Client: The site on this Desulfobulbaceae thioesterase mixes arginines and lysines with exposed hydrophobic side chains. How does a binder cover the greasy parts while accommodating so much positive charge?

The target sequence is: MNADDAGKAVFRLEIVVPESTIDGNGHVNNVHYVQWMQNAAEAHSAALGWPAARYRAIGRHWIIRSHNIEYHHSTFAGELIWVQTWVANFKRIKSLRKFRFFRPRDSTVLALASTLFILCDDASGRPVSIPEEVLGDYPIVAPEDEPGL

The starting minibinder, 94 residues long, is: NNYADLDIRPGNVTILFRLEASNEQEARQAIMDFVIEAVDKVDGLSEAQLLELHDLAEAQIREALEELGIDLGGGIDSLLRWFRDLLMDIYRRQ

Backbone model:
Amino acid sequence: MNADDAGKAVFRLEIVVPESTIDGNGHVNNVHYVQWMQNAAEAHSAALGWPAARYRAIGRHWIIRSHNIEYHHSTFAGELIWVQTWVANFKRIKSLRKFRFFRPRDSTVLALASTLFILCDDASGRPVSIPEEVLGDYPIVAPEDEPGL
Amino acid sequence: NNYADLDIRPGNVTILFRLEASNEQEARQAIMDFVIEAVDKVDGLSEAQLLELHDLAEAQIREALEELGIDLGGGIDSLLRWFRDLLMDIYRRQ
């Protein structure tokens, strides 16, 4: 992976935790982590040249098969956090995307997550093989190169 | 709950398919889930072995639907054709 690929392989959103995300317990309501994951995934794909419109142009869309999220530490309104995301692999019809929620102020890993996506044909709704042009445009991050090792 | 078990390796294609479904939607999802899992396990199979996998799966799926009294109509033919087409696409890309 050359330097340009490394700069594109791990995408980062920076978020100041909004007051609107705080529940009655004073912590971020966990549902917002899922929204942040989806936002980061879409932004990363768009930055790589694959916004939703490009997938639609070739008659494809990703569906979410599952999420896995491990919450390690709470975060509070006003904190700066990083939502980092990368594609861990493509296999046939599937893509595994991983996420790291990080608070740089104290170097705390707030949460680790993944989303399993399946590529589907728009017309039939059925799974299809990932096109070669998609495989070629997304850098893959091996486990040893992931943030937070 | 819905269950499909398969042992697919070069030189051996073995399928145990057990369907637990109460209606057409659950049955379609179970078959879809089986296909999604099967595509992870077909590395190294020849074209003939992939077609054998498809034929064995078809026979077991149809038998299970009949035993449960679930009729997918023409939808079962469409699902099985899609499965075969996906397997052949995987083969061509190997």
């Amino acid at each position: 992976m050359n330097a340009d690929d490394a700069g594109k392989a791990v995408f980062r959103l920076e978020i100041v935790v909004p007051e609107s995300t705080i529940d009655g317990n004073g912590h971020v309501n966990n549902v917002h982590y899922v929204q942040w994951m989806q936002n980061a995934a879409e932004a990363h794909s768009a930055a790589l040249g694959w916004p939703a419109a490009r997938y639609r142009a070739i008659g494809r869309h990703w569906i979410i098969r599952s999420h896995n999220i491990e919450y390690h530490h709470s975060t509070f309104a006003g904190e700066l956090i990083w939502v980092q995301t990368w594609v861990a692999n493509f296999k046939r019809i599937k893509s595994l995307r991983k996420f790291r929620f990080f608070r740089p102020r104290d170097s705390t890993v707030l949460a680790l997550a993944s989303t399993l996506f399946i590529l589907c044909d728009d017309a039939s709704g059925r799974p299809v093989s990932i096109p070669e042009e998609v495989l070629g445009d997304y850098p893959i991050v091996a486990p040893e190169d992931e943030p937070g090792l | 709950n819905n269950y499909a078990d398969l042992d697919i390796r070069p030189g051996n294609v073995t399928i145990l398919f057990r369907l637990e479904a109460s209606n057409e939607q659950e049955a379609r999802q179970a078959i879809m889930d089986f296909v999604i899992e099967a595509v992870d396990k077909v590395d190294g199979l020849s074209e003939a072995q992939l077609l054998e996998l498809h034929d064995l799966a078809e026979a077991q799926i149809r038998e299970a639907l009949e035993e449960l009294g679930i009729d997918l109509g023409g939808g079962i033919d469409s699902l099985l054709r899609w499965f075969r087409d996906l397997l052949m696409d995987i083969y061509r890309r190997q």

Consultant: Every structure and effect here is predicted, and none is measured. The starting binder uses its first and third helices. Its Met32, Ile36, Val39, Trp82 and Leu86 cover a patch around target Ile93 and Pro127, while its Asp33, Asp40 and Asp43 pair with target Arg65, Lys94 and Arg92, respectively. Each variant mutates the incumbent, the best binder so far, and is compared with it.

Client: Is p.Gln29Lys beneficial, detrimental or neutral?

Consultant: Neutral, by prediction. Neither glutamine nor lysine keeps a stable contact with the target from this spot in the first helix, which probably explains why the added charge matters little. The starting design remains the incumbent.

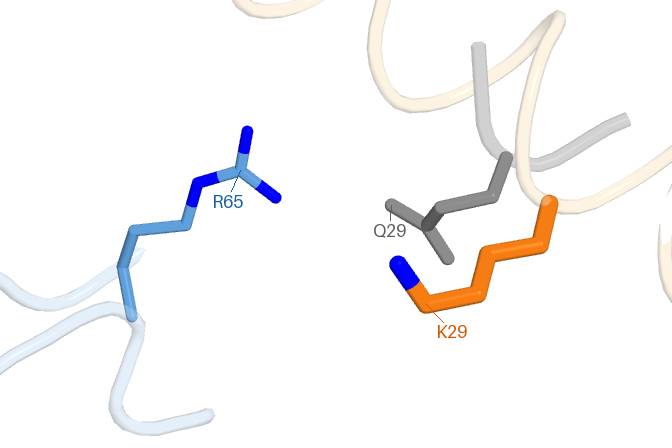
The p.Gln29Lys mutation is shown with target Arg65, with the old side chain in gray, the new one in orange and the target in blue. Each close-up shows one of several predicted models, with close polar atoms joined by dashes; the description keeps to bonds found in a majority of the models.

Client: Would swapping the incumbent for p.Asp43Glu improve our hit?

Consultant: No, it is predicted to be a lateral change. In the binder's loop, Asp43 forms a salt bridge with target Arg92, whereas the longer glutamate only grazes it. Binder Val39 gains packing against that arginine, which may offset the loss. Aspartate stays.

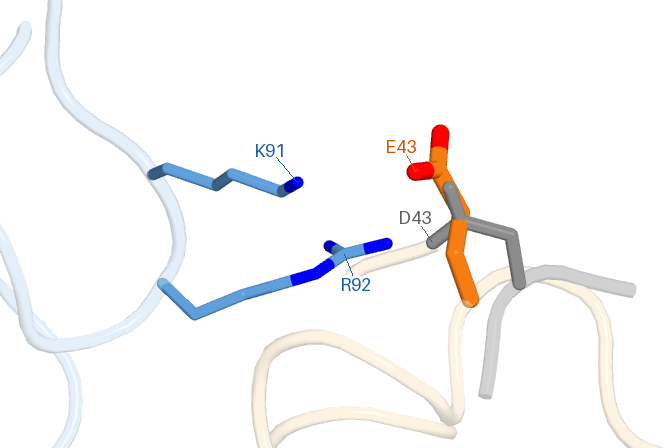
The p.Asp43Glu mutation is shown with target Lys91 and Arg92.

Client: With p.Ile36Ala, does the binder hold onto the target any differently?

Consultant: Yes, it is expected to lose some hold. Ile36, in the binder's first helix, rests against target Arg65, Ile93 and Pro127 and makes a backbone hydrogen bond to target Lys94. The alanine variant has no reliable pose, so its contacts are unknown, but such a small side chain would plausibly leave a gap.

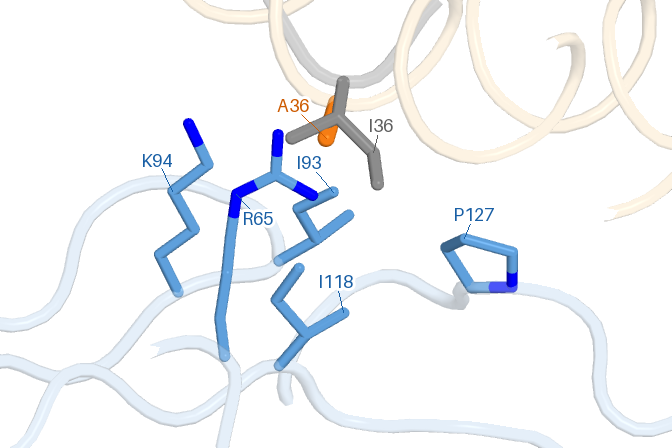
The p.Ile36Ala mutation is shown with target Arg65, Ile93, Lys94, Ile118 and Pro127.

Client: Which label fits p.Ile36Phe?

Consultant: Detrimental, in the predictions. Again the binder cannot be placed with confidence. Phenylalanine is hydrophobic, but its broad, rigid ring may not fit where the branched isoleucine does. Shape seems to count as well as greasiness, and Ile36 stays.

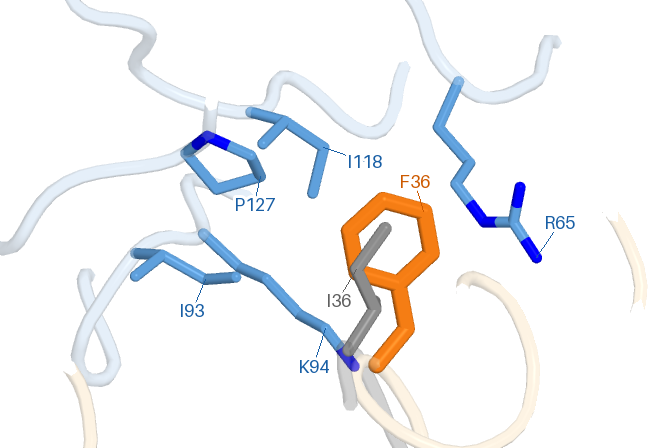
The p.Ile36Phe mutation is shown with target Arg65, Ile93, Lys94, Ile118 and Pro127.

Client: Would p.Trp82Asp be an improvement?

Consultant: Yes, a predicted improvement. Trp82, in the binder's third helix, lies against target Arg126 and Pro127 and hydrogen bonds to that proline's backbone. Aspartate gives up the proline contacts but still packs against Arg126 and adds a salt bridge to it. Elsewhere, binder Val39 gains a backbone hydrogen bond to target Arg92, and binder Ile36 loses contact with target Pro127. Pairing the charge appears to be worth more than the ring's bulk. This variant becomes the incumbent.

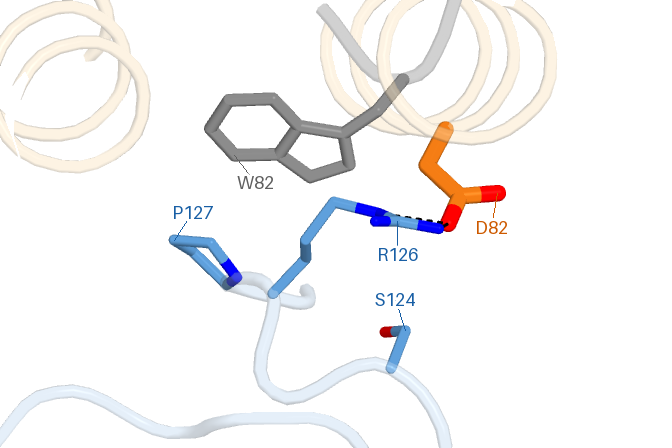
The p.Trp82Asp mutation is shown with target Ser124, Arg126 and Pro127.

Client: Does p.Leu86Ile change the binder's hold?

Consultant: Yes, the predicted hold is far weaker. In the incumbent, Leu86 reaches from the third helix to target Ile93, Val128 and Ser129. With isoleucine, no dependable arrangement emerges. The two are isomers, but isoleucine branches nearer the backbone, which may spoil the fit against this patch. Leucine stays.

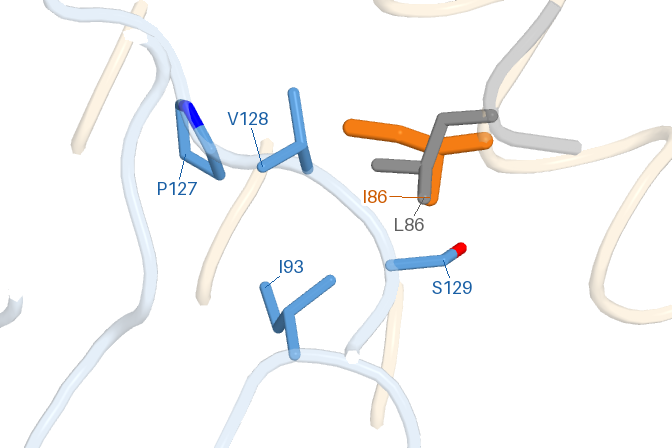
The p.Leu86Ile mutation is shown with target Ile93, Pro127, Val128 and Ser129.

Client: How would you classify p.Asp33Ala?

Consultant: As detrimental, by prediction. Asp33, in the binder's first helix, forms a salt bridge with target Arg65. Alanine has no charge and hardly reaches that arginine, and the backbone hydrogen bond from binder Ile36 to target Lys94 also disappears. The bridge may help seat this stretch of helix, and it is retained.

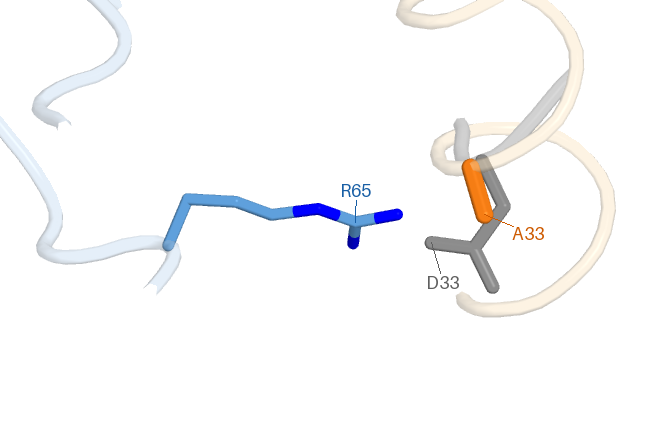
The p.Asp33Ala mutation is shown with target Arg65.

Client: Would moving to p.Val42Ile improve our hit?

Consultant: Yes, it is computed to be better. Either side chain at this loop position only brushes target Arg92, so the direct contacts do not explain the gain. Binder Leu86 picks up packing against target Pro127, which could reflect a small shift in seating. Ile42 joins Asp82 in the incumbent.

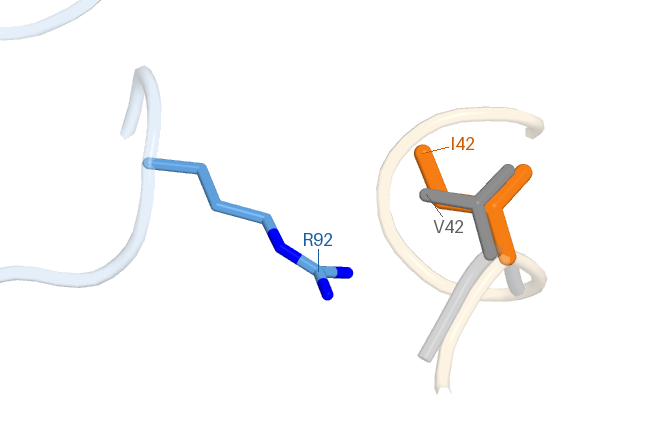
The p.Val42Ile mutation is shown with target Arg92.

Client: If we swap in p.Asp33Ser, does the binder hold on differently?

Consultant: Yes, its modelled grip weakens. Serine hydrogen bonds to target Arg65, but the salt bridge is gone. A neutral hydroxyl seems an incomplete substitute for a carboxylate, so the incumbent stands.

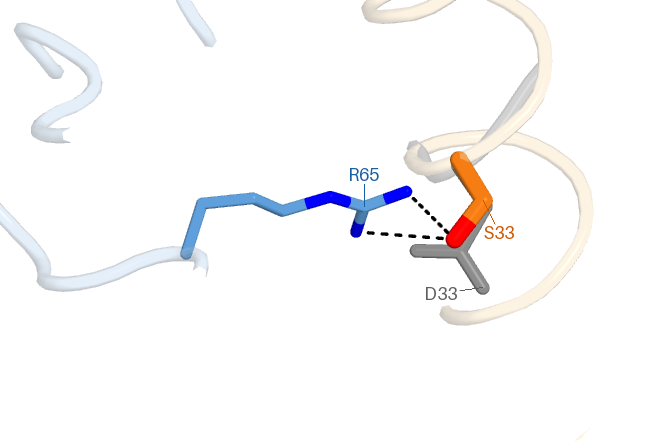
The p.Asp33Ser mutation is shown with target Arg65.

Client: Is p.Asp33Gln beneficial, detrimental or neutral?

Consultant: The prediction is detrimental. Glutamine is longer than serine, yet it too offers target Arg65 a hydrogen bond in place of the salt bridge. Alanine, serine and glutamine all fall short, which points to the negative charge as the useful feature. Binder Asp33 stays.

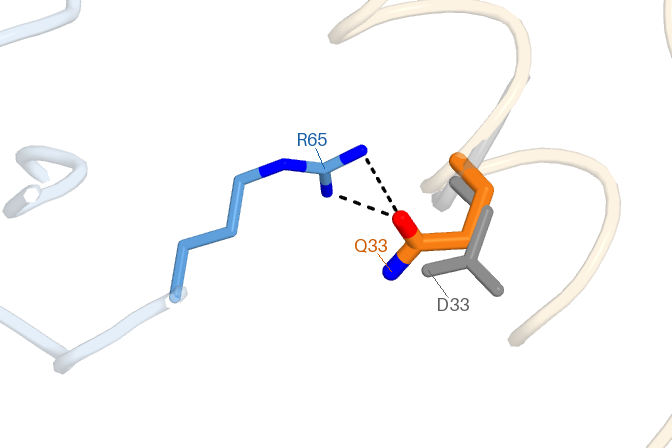
The p.Asp33Gln mutation is shown with target Arg65.

Client: Would p.Ser78Trp improve on the incumbent?

Consultant: No, it is a predicted setback. Ser78, in the binder's third helix, hydrogen bonds to target Arg126, while tryptophan finds no lasting contact with the target. The large ring apparently removes a useful polar link and supplies nothing in return. Serine is kept.

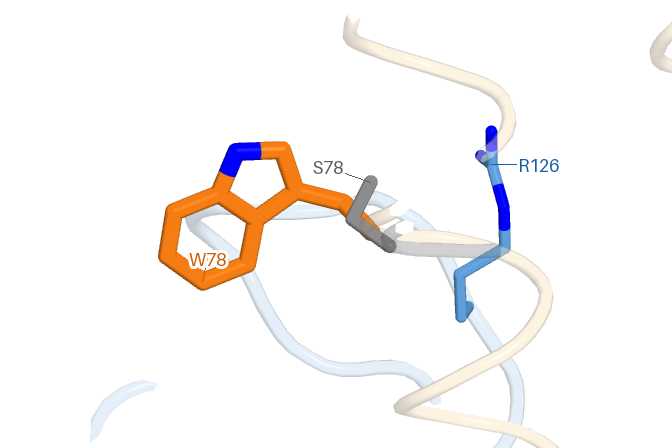
The p.Ser78Trp mutation is shown with target Arg126.

Client: Does the hold change with p.Ile36Asp?

Consultant: Yes, it is expected to weaken sharply. In the current incumbent, Ile36 nestles against target Arg65 and Ile118 and keeps its backbone hydrogen bond to target Lys94. The aspartate variant yields no trustworthy pose. Despite the positive charges nearby, this position probably needs nonpolar packing, and burying a carboxylate means stripping away its water at a high cost. Isoleucine stays.

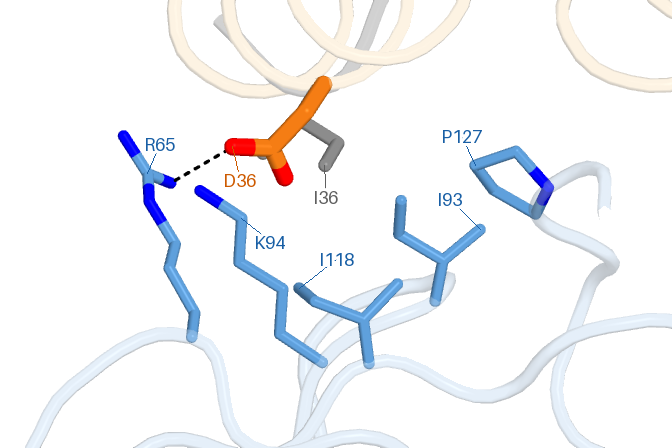
The p.Ile36Asp mutation is shown with target Arg65, Ile93, Lys94, Ile118 and Pro127.

Client: What label does p.Leu79Ile get?

Consultant: Beneficial, as computed. Both side chains lean on target Arg126 from the third helix, and binder Val39 loses its packing against target Arg92. A subtly better fit is possible, but the contacts offer no clear explanation. Ile79 is carried forward with Ile42 and Asp82.

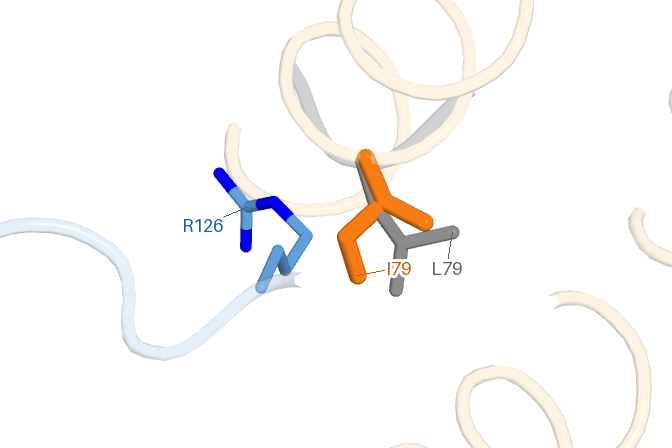
The p.Leu79Ile mutation is shown with target Arg126.

Client: Would swapping in p.Asp82Asn improve our hit?

Consultant: No, the predictions show a large setback. Asparagine is nearly the same size and shape as aspartate and still sits against target Arg126, but it makes no salt bridge. This close comparison strongly suggests that charge is what matters here. The incumbent keeps Asp82.

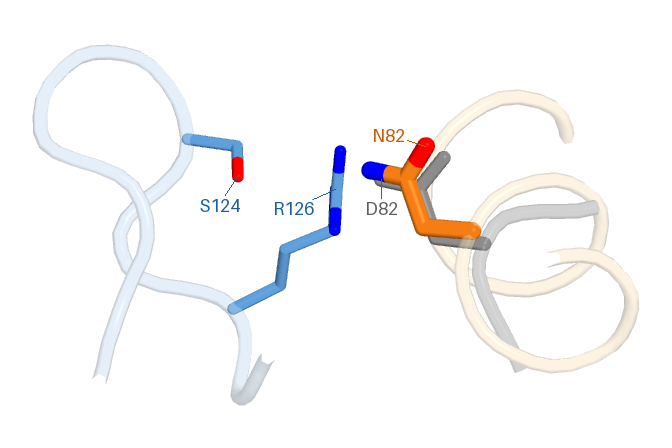
The p.Asp82Asn mutation is shown with target Ser124 and Arg126.

Client: With Ile42 and Ile79 now in the binder, does p.Leu86Ile alter its hold?

Consultant: Yes, the modelled hold again drops steeply. Binder Leu86 now contacts target Pro127 as well as Ile93, Val128 and Ser129, and the isoleucine variant has no convincing placement. The same result in both backgrounds suggests a preference for leucine's shape, and leucine remains.

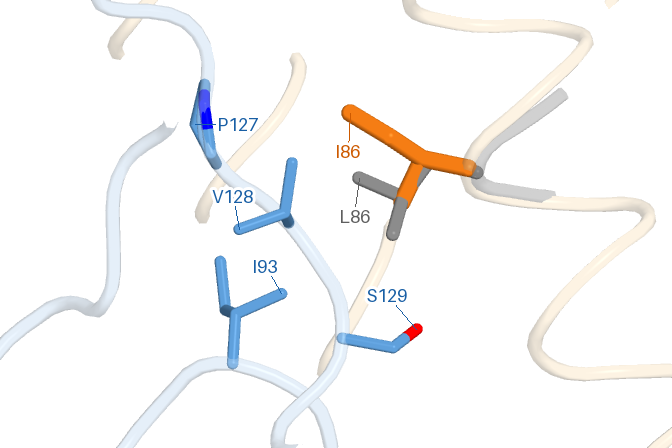
The p.Leu86Ile mutation is shown with target Ile93, Pro127, Val128 and Ser129.

Client: Is p.Arg93Pro beneficial, detrimental or neutral?

Consultant: Strongly detrimental, by prediction. Binder Arg93, at the end of the third helix, hydrogen bonds to the backbone of target Ile130. With proline, the binding geometry becomes uncertain. Proline cannot donate a hydrogen bond and tends to disrupt helices, and either effect could be responsible. Arginine stays.

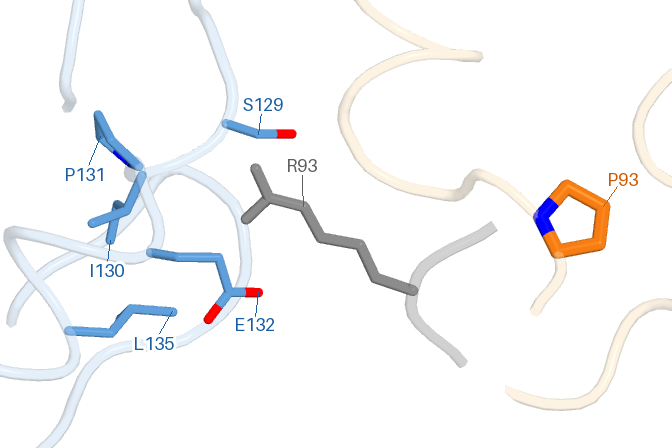
The p.Arg93Pro variant is laid onto the earlier design's pose, with target Ser129, Ile130, Pro131, Glu132 and Leu135.

Client: Would p.Asp82Thr make a better hit?

Consultant: No, it is a major predicted setback. Threonine preserves the packing against target Arg126 but loses the salt bridge, and renewed packing of binder Val39 against target Arg92 evidently does not compensate. As with asparagine, polarity without charge seems insufficient. The incumbent is unchanged.

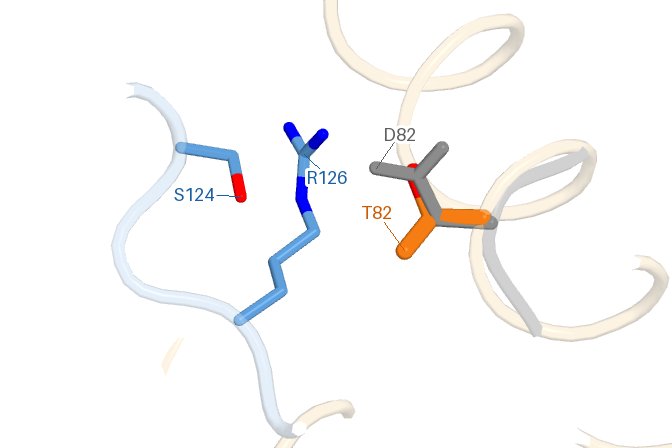
The p.Asp82Thr mutation is shown with target Ser124 and Arg126.

Client: If we swap in p.Pro10Val, does the binder hold on any differently?

Consultant: Yes, it is predicted to hold on far better. Neither residue, in the binder's first strand, makes a persistent contact with the target, so contacts do not account for this. Valine suits strands and restores the backbone amide hydrogen that proline lacks, so it may steady the binder's fold. The mutation is kept.

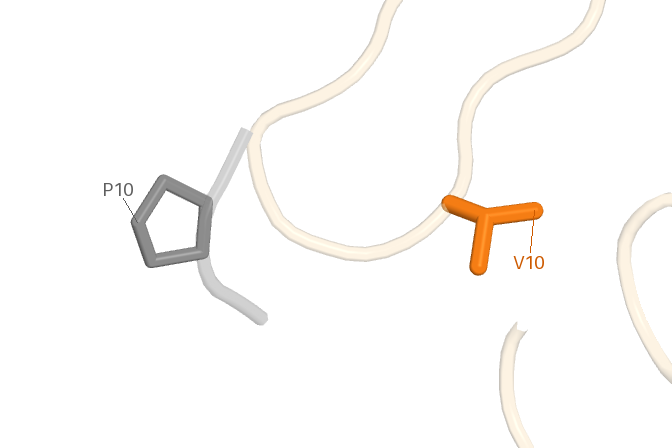
The p.Pro10Val mutation is shown with the old binder laid onto the new pose and no target residue close enough to be drawn.

Client: Which design comes out best overall?

Consultant: The one carrying p.Pro10Val + p.Val42Ile + p.Leu79Ile + p.Trp82Asp. It is predicted to be far better than the start, and its interface is modelled with confidence.

Its sequence is: NNYADLDIRVGNVTILFRLEASNEQEARQAIMDFVIEAVDKIDGLSEAQLLELHDLAEAQIREALEELGIDLGGGIDSILRDFRDLLMDIYRRQ

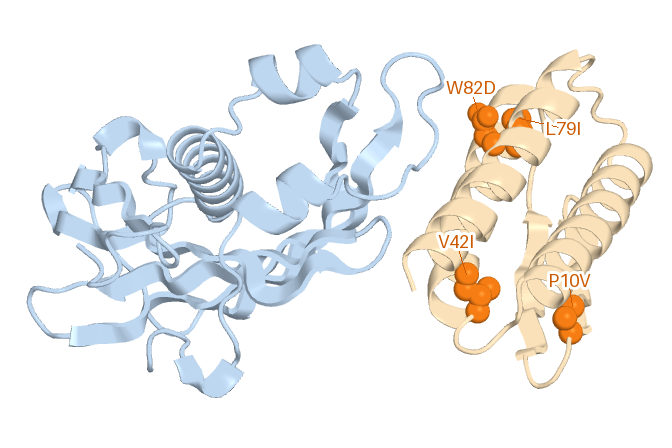
The whole final complex is shown with the target in pale blue, the binder in pale orange and the side chains that differ from the start as orange spheres.

Client: So what does this target want from a binder?

Consultant: The predictions favor carboxylates facing the target's positive charges, around a closely fitted hydrophobic center. The best supported pairs are binder Asp82 with target Arg126 and binder Asp33 with target Arg65. Binder Asp40 also pairs with target Lys94, though no variant tests it, while binder position 43 tolerates glutamate.

In the center, they favor isoleucine at binder position 36, against target Arg65 and Ile118, and leucine at 86, against target Ile93 and Pro127 through Ser129. Around these, they favor the hydrogen bonds of binder Ser78 to target Arg126 and of binder Arg93 to the backbone of target Ile130. Binder Val10, Ile42 and Ile79 are preferred too, for reasons the contacts leave open.

In the binder, the predictions argue against neutral replacements at 33 or 82, a tiny, aromatic or acidic residue at 36, isoleucine at 86, a bulky ring at 78, and proline at 10 or 93.